# Tuning a nanobody against ComFB

A lone phenylalanine is the only aromatic residue in this largely helical site on competence protein ComFB from Syntrophomonadaceae. Beside it runs a strip of small and aliphatic residues, bordered by lysines and glutamates. All structures and binding effects below are computed rather than measured, so however reasonable they look, they remain predictions.

Target sequence: MEYKLCNIAEQLVWQEIDNVLEQKPDACGCDKCRADIAAYALNKVKPQYVVSRKGEVFARTQSLENSFRVGLLVAITEAVEIVTAYPRHE

Starting nanobody: QVQLVESGGGLVQAGDSLRLSCAASGLTFSNYAMGWFRQAPGREREFVASISSSGYTYYGTDSVKGRFAISRDNAKNTMYLQMNSLKPEDTAVYYCAAFDTEVLNVNDPYWGQGTQVTVSS

A model of the two together, with the target as the first chain:
Amino acid sequence: MEYKLCNIAEQLVWQEIDNVLEQKPDACGCDKCRADIAAYALNKVKPQYVVSRKGEVFARTQSLENSFRVGLLVAITEAVEIVTAYPRHE
Amino acid sequence: QVQLVESGGGLVQAGDSLRLSCAASGLTFSNYAMGWFRQAPGREREFVASISSSGYTYYGTDSVKGRFAISRDNAKNTMYLQMNSLKPEDTAVYYCAAFDTEVLNVNDPYWGQGTQVTVSS
């Protein structure tokens, strides 16, 4: 049985980025901008490191408090605003 | 001390509008992202809408999109939620929250005590 160290905030951030971008048609959704959004947002939230086994992805996401998920969403919304104003893609 | 006080709730009929206010004190309001949340009896608290310090908005579920509008007035230290075309499913206690985006732990916001919104059919 192999154990992995995971930051479950990183697992959630990609889903939430897509949700925010869906409402913001003027925002750039390219791979670089999405990565910049993710990096900005993850640096604004407390890391959520856990030790997990393969096949326990669902249980990891269920353990997060609602306030953490909303804080991540707020951070992503701010990140989309910033990256939209100052894109770094080519 | 930080205080968030919601107001504007009440009993209304389906199809009516309400405007909620969240008055903030004890903080530098212009440095905070703000949000509205709601909780119906027996349910988990649900995200409704958020607004960045500069006014960039995001809305939660599809059911509120297009009917609710979040706004803020930094001069009055107040956030608003305009709720139009209200439905019985919008019945809940509505909470405001303030998120300090200048610190590392934005996921531990300040909360108000809530205001009841009841929509009868």

Each trial mutates the reference, meaning the best design so far, and is judged against it.

## Trial 1: Phenylalanine in place of Tyr56, arginine in place of Val103

What happens when CDR2 loses a hydroxyl and CDR3 gains a charge?

Result: The pair is predicted to strengthen binding and becomes the reference. Phe56 keeps the tyrosine's contacts with target Lys24, Thr77, Val80 and Glu81 and adds Val20 and Gln23, while Arg103, like the valine, only grazes target Lys44. The less polar ring may settle better among the valines, though this trial cannot separate the mutations.

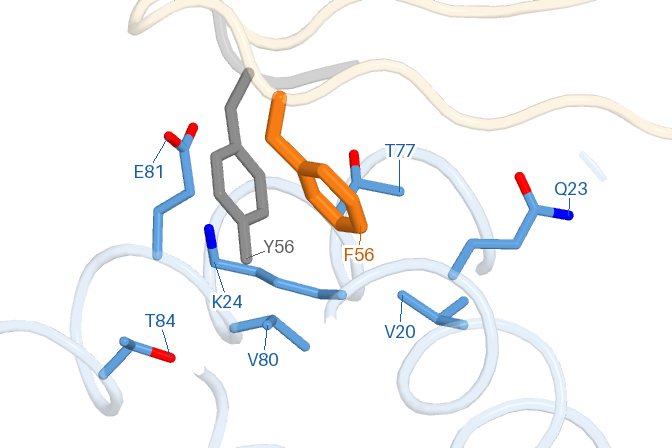
Phenylalanine in place of Tyr56, with the old side chain gray, the new one orange and target residues, including Val20, Lys24 and Val80, blue. Dashes in these pictures mark polar contacts in a single prediction; the discussion ignores those that don't recur across predictions.

## Trial 2: Leucine in place of Tyr58

How does an aliphatic side chain compare with this CDR2 ring?

Result: Binding is predicted to weaken, so the reference stands. Tyr58 lies across target Asn19, Val20, Gln23, Leu73 and Thr77, whereas leucine reaches only Gln23 and Leu73. A broad ring probably spans these helices better.

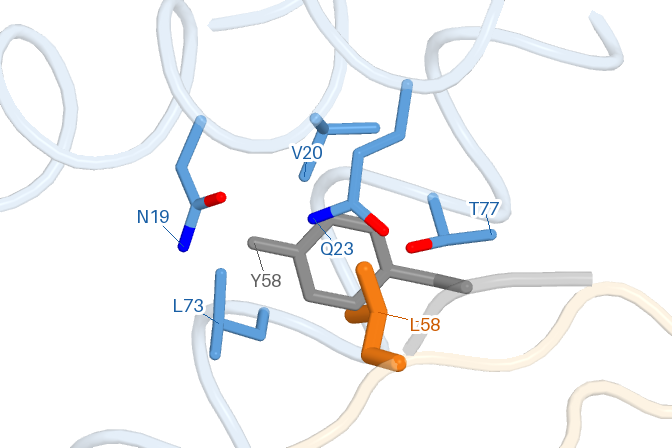
Leucine in place of Tyr58, beside target Asn19, Val20, Gln23, Leu73 and Thr77.

## Trial 3: Lysine in place of Ser54, isoleucine in place of Phe99

What follows from a positive charge in CDR2 and a smaller CDR3 residue?

Result: The combination is predicted to be harmful and is dropped. Ser54 hydrogen-bonds to target Glu81, but lysine finds no lasting partner despite its complementary charge. Ile99 retains the ring's contacts with target Val70 and Val74. The lost bond is a plausible cause, though neither mutation is isolated.

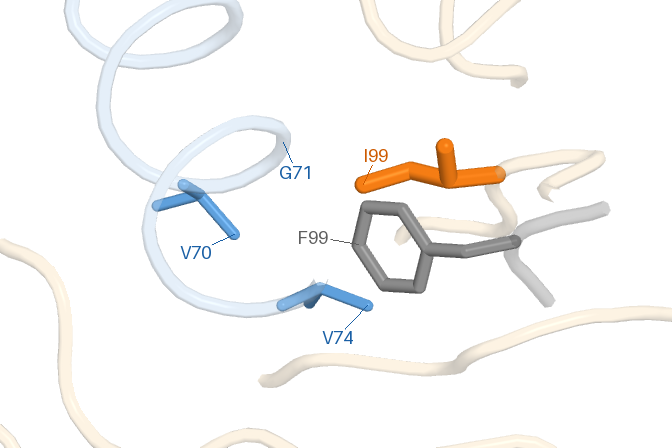
Isoleucine in place of Phe99, near target Val70, Gly71 and Val74.

## Trial 4: Threonine in place of Ser54

Does an extra methyl group matter here in CDR2?

Result: The mutation is predicted to be harmless but no real help, and Ser54 stays. Both side chains offer a hydroxyl that bonds to target Glu81, which probably explains the tie.

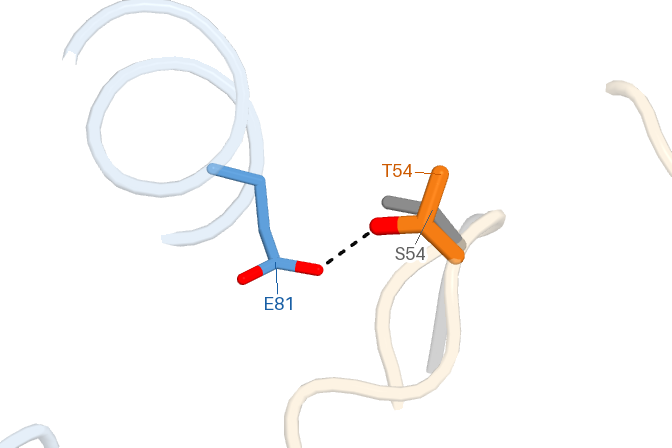
Threonine in place of Ser54, with target Glu81.

## Trial 5: Asparagine in place of Leu104, isoleucine in place of Asn107

What if two CDR3 positions trade polarity?

Result: Predicted binding is about the same, and neither mutation is kept. Leu104 only brushes target Asn43 and Lys44, while Asn104 forms a backbone-to-backbone hydrogen bond with target Val45. Ile107 still rests against the target's lone phenylalanine, Phe68, but loses asparagine's bond to its backbone. Gain and loss may cancel.

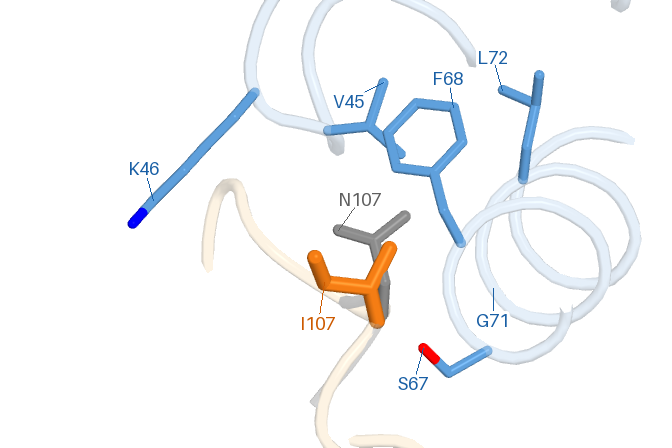
Isoleucine in place of Asn107, near target Lys46, Phe68 and Gly71.

## Trial 6: Phenylalanine in place of Tyr58, leucine in place of Phe99

How do conservative mutations in CDR2 and CDR3 combine?

Result: They are predicted to weaken binding greatly and are discarded. Without its hydroxyl, residue 58 loses target Thr77, and binder Ser53 also loses its hydrogen bonds to target Glu78. Leu99 keeps target Val70 and Val74 and adds Gly71. These shifts do not fully explain so large a drop.

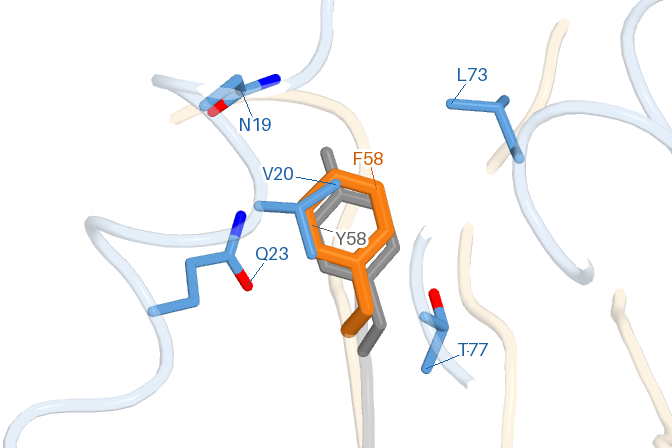
Phenylalanine in place of Tyr58, beside target Val20, Gln23, Leu73 and Thr77.

## Trial 7: Aspartate in place of Ser50

What does a carboxylate do at the start of CDR2?

Result: The predicted effect is neutral, leaving the reference unchanged. Serine hardly reaches target Thr77, whereas aspartate hydrogen-bonds to it and touches target Val74. Other bonds form, but those between binder Ser53 and target Glu78 disappear, possibly offsetting the gains.

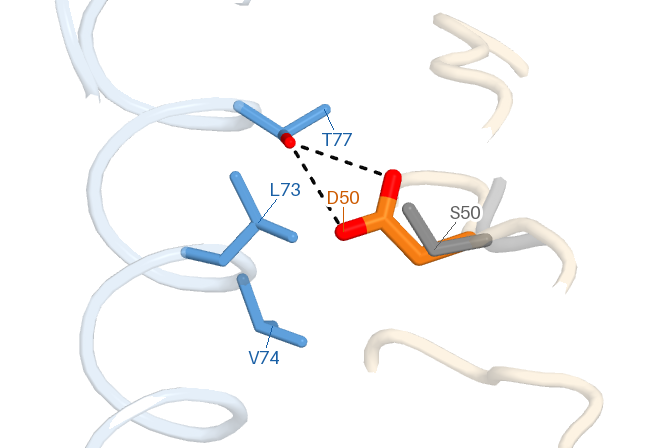
Aspartate in place of Ser50, with target Leu73, Val74 and Thr77.

## Trial 8: Leucine in place of Phe56, serine in place of Asn105

What comes of shrinking a side chain in both CDR2 and CDR3?

Result: This pair is predicted to be very harmful and is set aside. Leu56 holds target Lys24, Thr77 and Glu81 but gives up Val20, Gln23 and Val80. Residue 105 skims target Lys44 and Lys46 either way, making the missing ring the likelier cause.

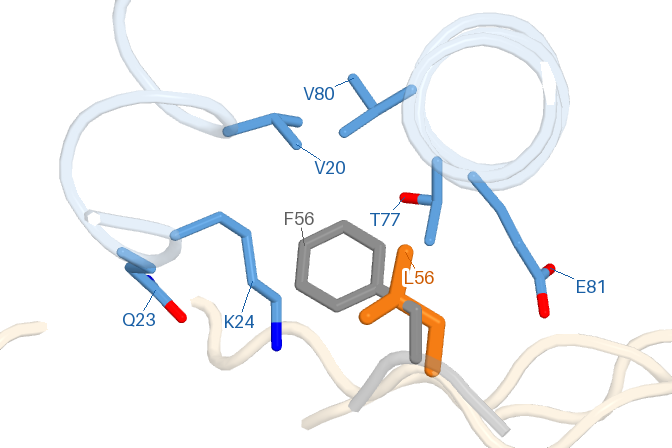
Leucine in place of Phe56, among target Val20, Gln23, Lys24 and Val80.

## Trial 9: Arginine in place of Phe99

How does the hydrophobic strip respond to a charge from CDR3?

Result: Arginine is predicted to weaken binding sharply and is rejected. Phe99 sits against target Val70 and Val74, but the arginine variant cannot be placed reliably, so its contacts are unknown. Burying a charge against valines is presumably costly.

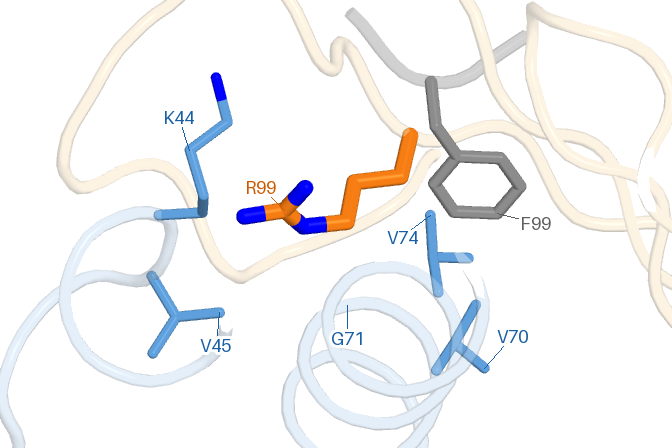
Arginine in place of Phe99, with target Lys44, Val70 and Val74.

## Trial 10: Threonine in place of Asn105, aspartate in place of Asn107

What happens when these CDR3 asparagines are replaced?

Result: Weaker binding is predicted, and both asparagines stay. Residue 105 remains at the fringe of target Lys44 and Lys46. Asp107 loses the packing and backbone hydrogen bond with target Phe68, perhaps because a carboxylate cannot donate a hydrogen bond as an amide can.

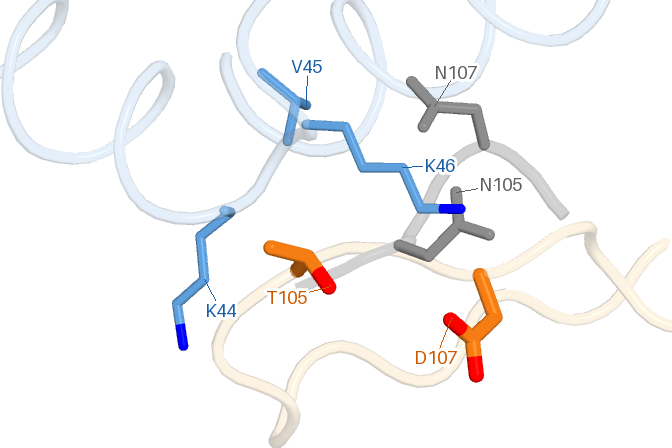
Aspartate in place of Asn107 and threonine in place of Asn105, near target Lys44, Val45 and Lys46, with the old binder overlaid on the new pose.

## Trial 11: Tryptophan in place of Ala33, threonine in place of Ser52

What does added bulk in CDR1 and CDR2 do?

Result: Together the mutations are predicted to be helpful, giving a new reference. The old residues scarcely meet the target. Trp33 now lies against target Leu73 and Val74 and hydrogen-bonds to Thr77, while Thr52 touches target Thr77 and bonds to Glu81. Filling this space seems to outweigh binder Ser53's lost bonds to target Glu78, though each mutation's share is unknown.

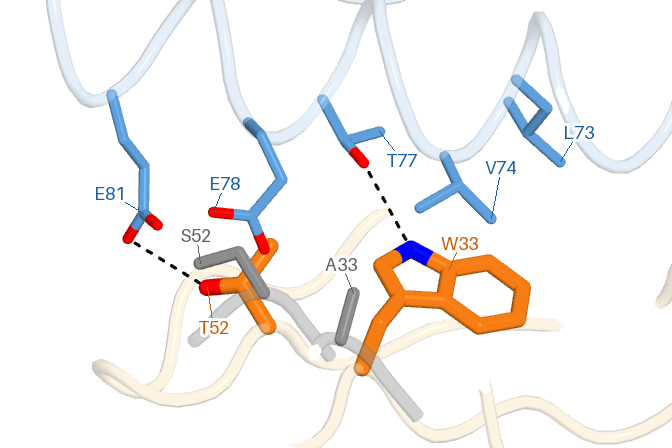
Tryptophan in place of Ala33 and threonine in place of Ser52, along target Leu73, Val74, Thr77 and Glu81.

## Trial 12: Valine in place of Phe99

With binder Trp33 present, how does a small branched residue fare in CDR3?

Result: Valine is predicted to strengthen binding and joins the reference. It keeps target Val74 but loses Gly71. Meanwhile the binder's framework gains contacts, Phe37 with target Leu73 and Arg45 with target Asn66 and Arg69. The smaller side chain may let the framework settle closer.

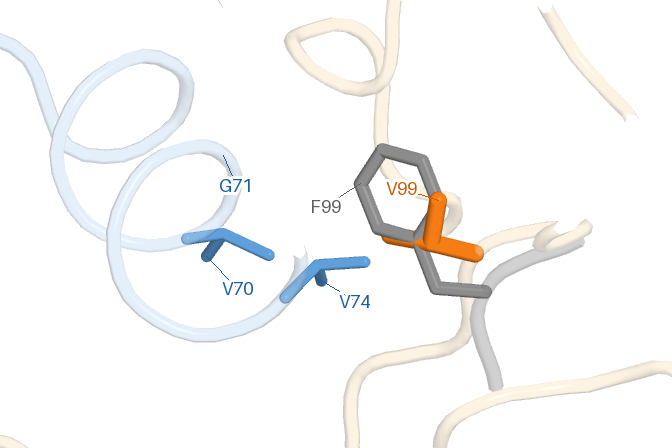
Valine in place of Phe99, near target Val70, Gly71 and Val74.

## Trial 13: Phenylalanine in place of Leu104, proline in place of Asn105

What do an aromatic ring and a stiffer backbone bring to CDR3?

Result: Little change in binding is predicted, so the reference holds. Where the old residues made only glancing contact, Phe104 covers target Asn43, Lys44 and Val45, and Pro105 meets target Val45 and Lys46. Binder Arg103 loses its backbone bond to target Lys44, which may offset the extra packing.

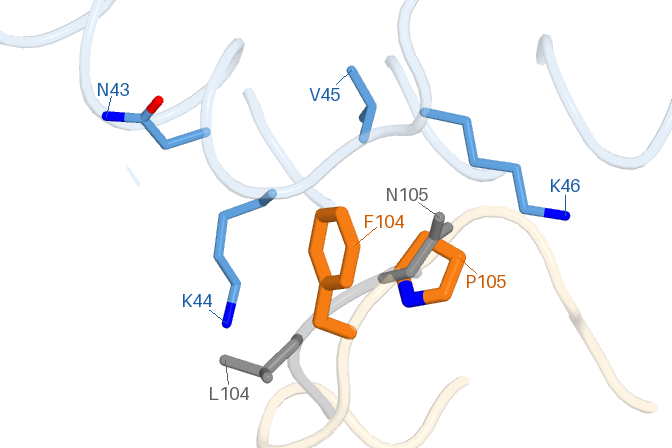
Phenylalanine in place of Leu104 and proline in place of Asn105, beside target Asn43 through Lys46.

## Trial 14: Serine in place of Tyr59, aspartate in place of Pro109

What if small polar residues replace rings in CDR2 and CDR3?

Result: The pair is predicted to be harmful and is not carried forward. Residue 59 still bonds to target Gln23 through its backbone. Asp109 keeps proline's contact with target Ser67 but loses Val70, and binder Val106 loses packing against target Lys44 and Gly71, suggesting a looser CDR3.

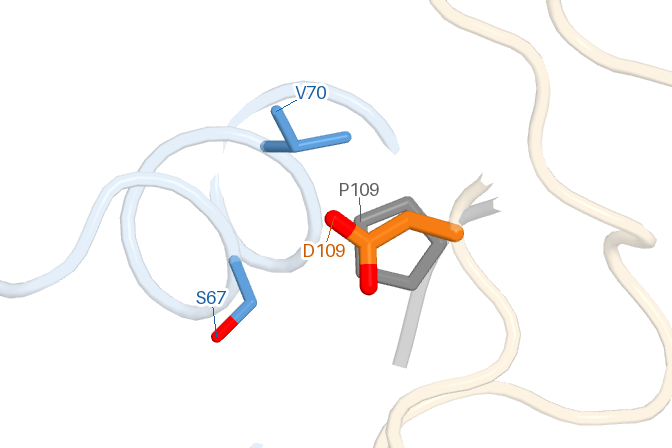
Aspartate in place of Pro109, with target Ser67 and Val70.

## Trial 15: Tyrosine in place of Phe56

What does restoring this CDR2 hydroxyl do on its own?

Result: It is predicted to weaken binding, so Phe56 stays. Tyrosine keeps target Lys24 and Glu81 and gains Val80, but loses Val20 and Thr77. The hydroxyl apparently shifts the ring, which supports a role for phenylalanine in trial 1.

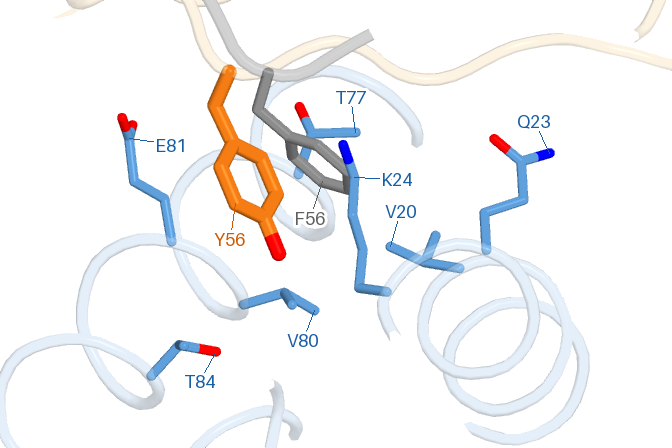
Tyrosine in place of Phe56, among target Val20, Lys24, Thr77 and Val80.

## Trial 16: Asparagine in place of Phe56, alanine in place of Tyr59

How does CDR2 fare with an amide and a methyl group at these positions?

Result: A large loss of binding is predicted, and the reference is retained. Asn56 hydrogen-bonds to target Glu81 but abandons Val20, Lys24 and Thr77. The backbone of Ala59 keeps its bond to target Gln23 and adds Asn19. The new bonds evidently do not make up for the missing rings.

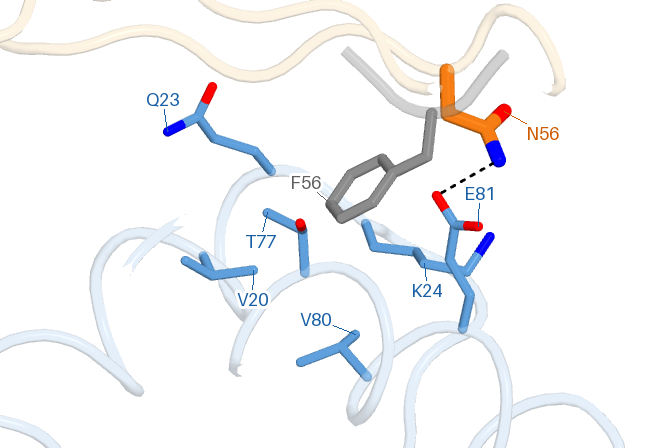
Asparagine in place of Phe56, among target Val20, Lys24, Thr77 and Glu81.

## The final design

The best design comes from trial 12 and is predicted to bind far more strongly than the start, with a confidently modelled interface. It carries Trp33, Thr52, Phe56, Val99 and Arg103.

Final sequence: QVQLVESGGGLVQAGDSLRLSCAASGLTFSNYWMGWFRQAPGREREFVASITSSGFTYYGTDSVKGRFAISRDNAKNTMYLQMNSLKPEDTAVYYCAAVDTERLNVNDPYWGQGTQVTVSS

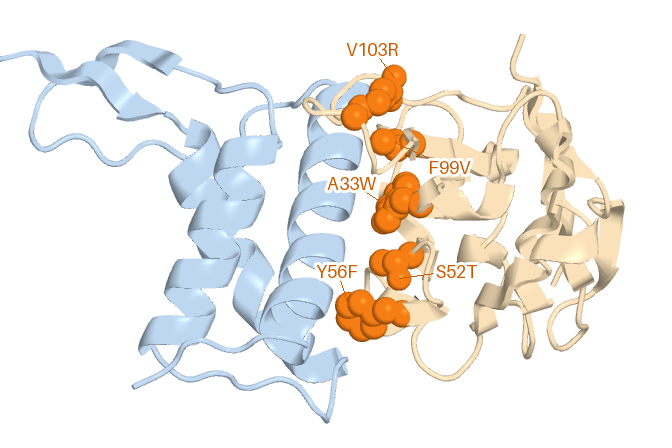
The final complex, with the target pale blue, the binder pale orange and side chains that differ from the start as orange spheres.

## What this target wants

The predictions favor aromatic rings across the target's helices: phenylalanine at binder position 56, against target Val20, Lys24 and Thr77, and tyrosine at 58, reaching from target Asn19 to Thr77. They also favor binder Trp33 with Thr52, and a small hydroxyl residue at 54 facing target Glu81.

Over target Val70 and Val74 they favor nonpolar binder residues, including Phe37, Pro109 and, with Trp33 present, a compact valine at 99. Extra contacts from binder positions 104 and 105 bring no predicted gain in the pairs tried.

Avoid arginine at 99 and the loss of either ring at 56 or 58. Charges at 54, 107 and 109 are also suspect, although each appears only alongside another mutation.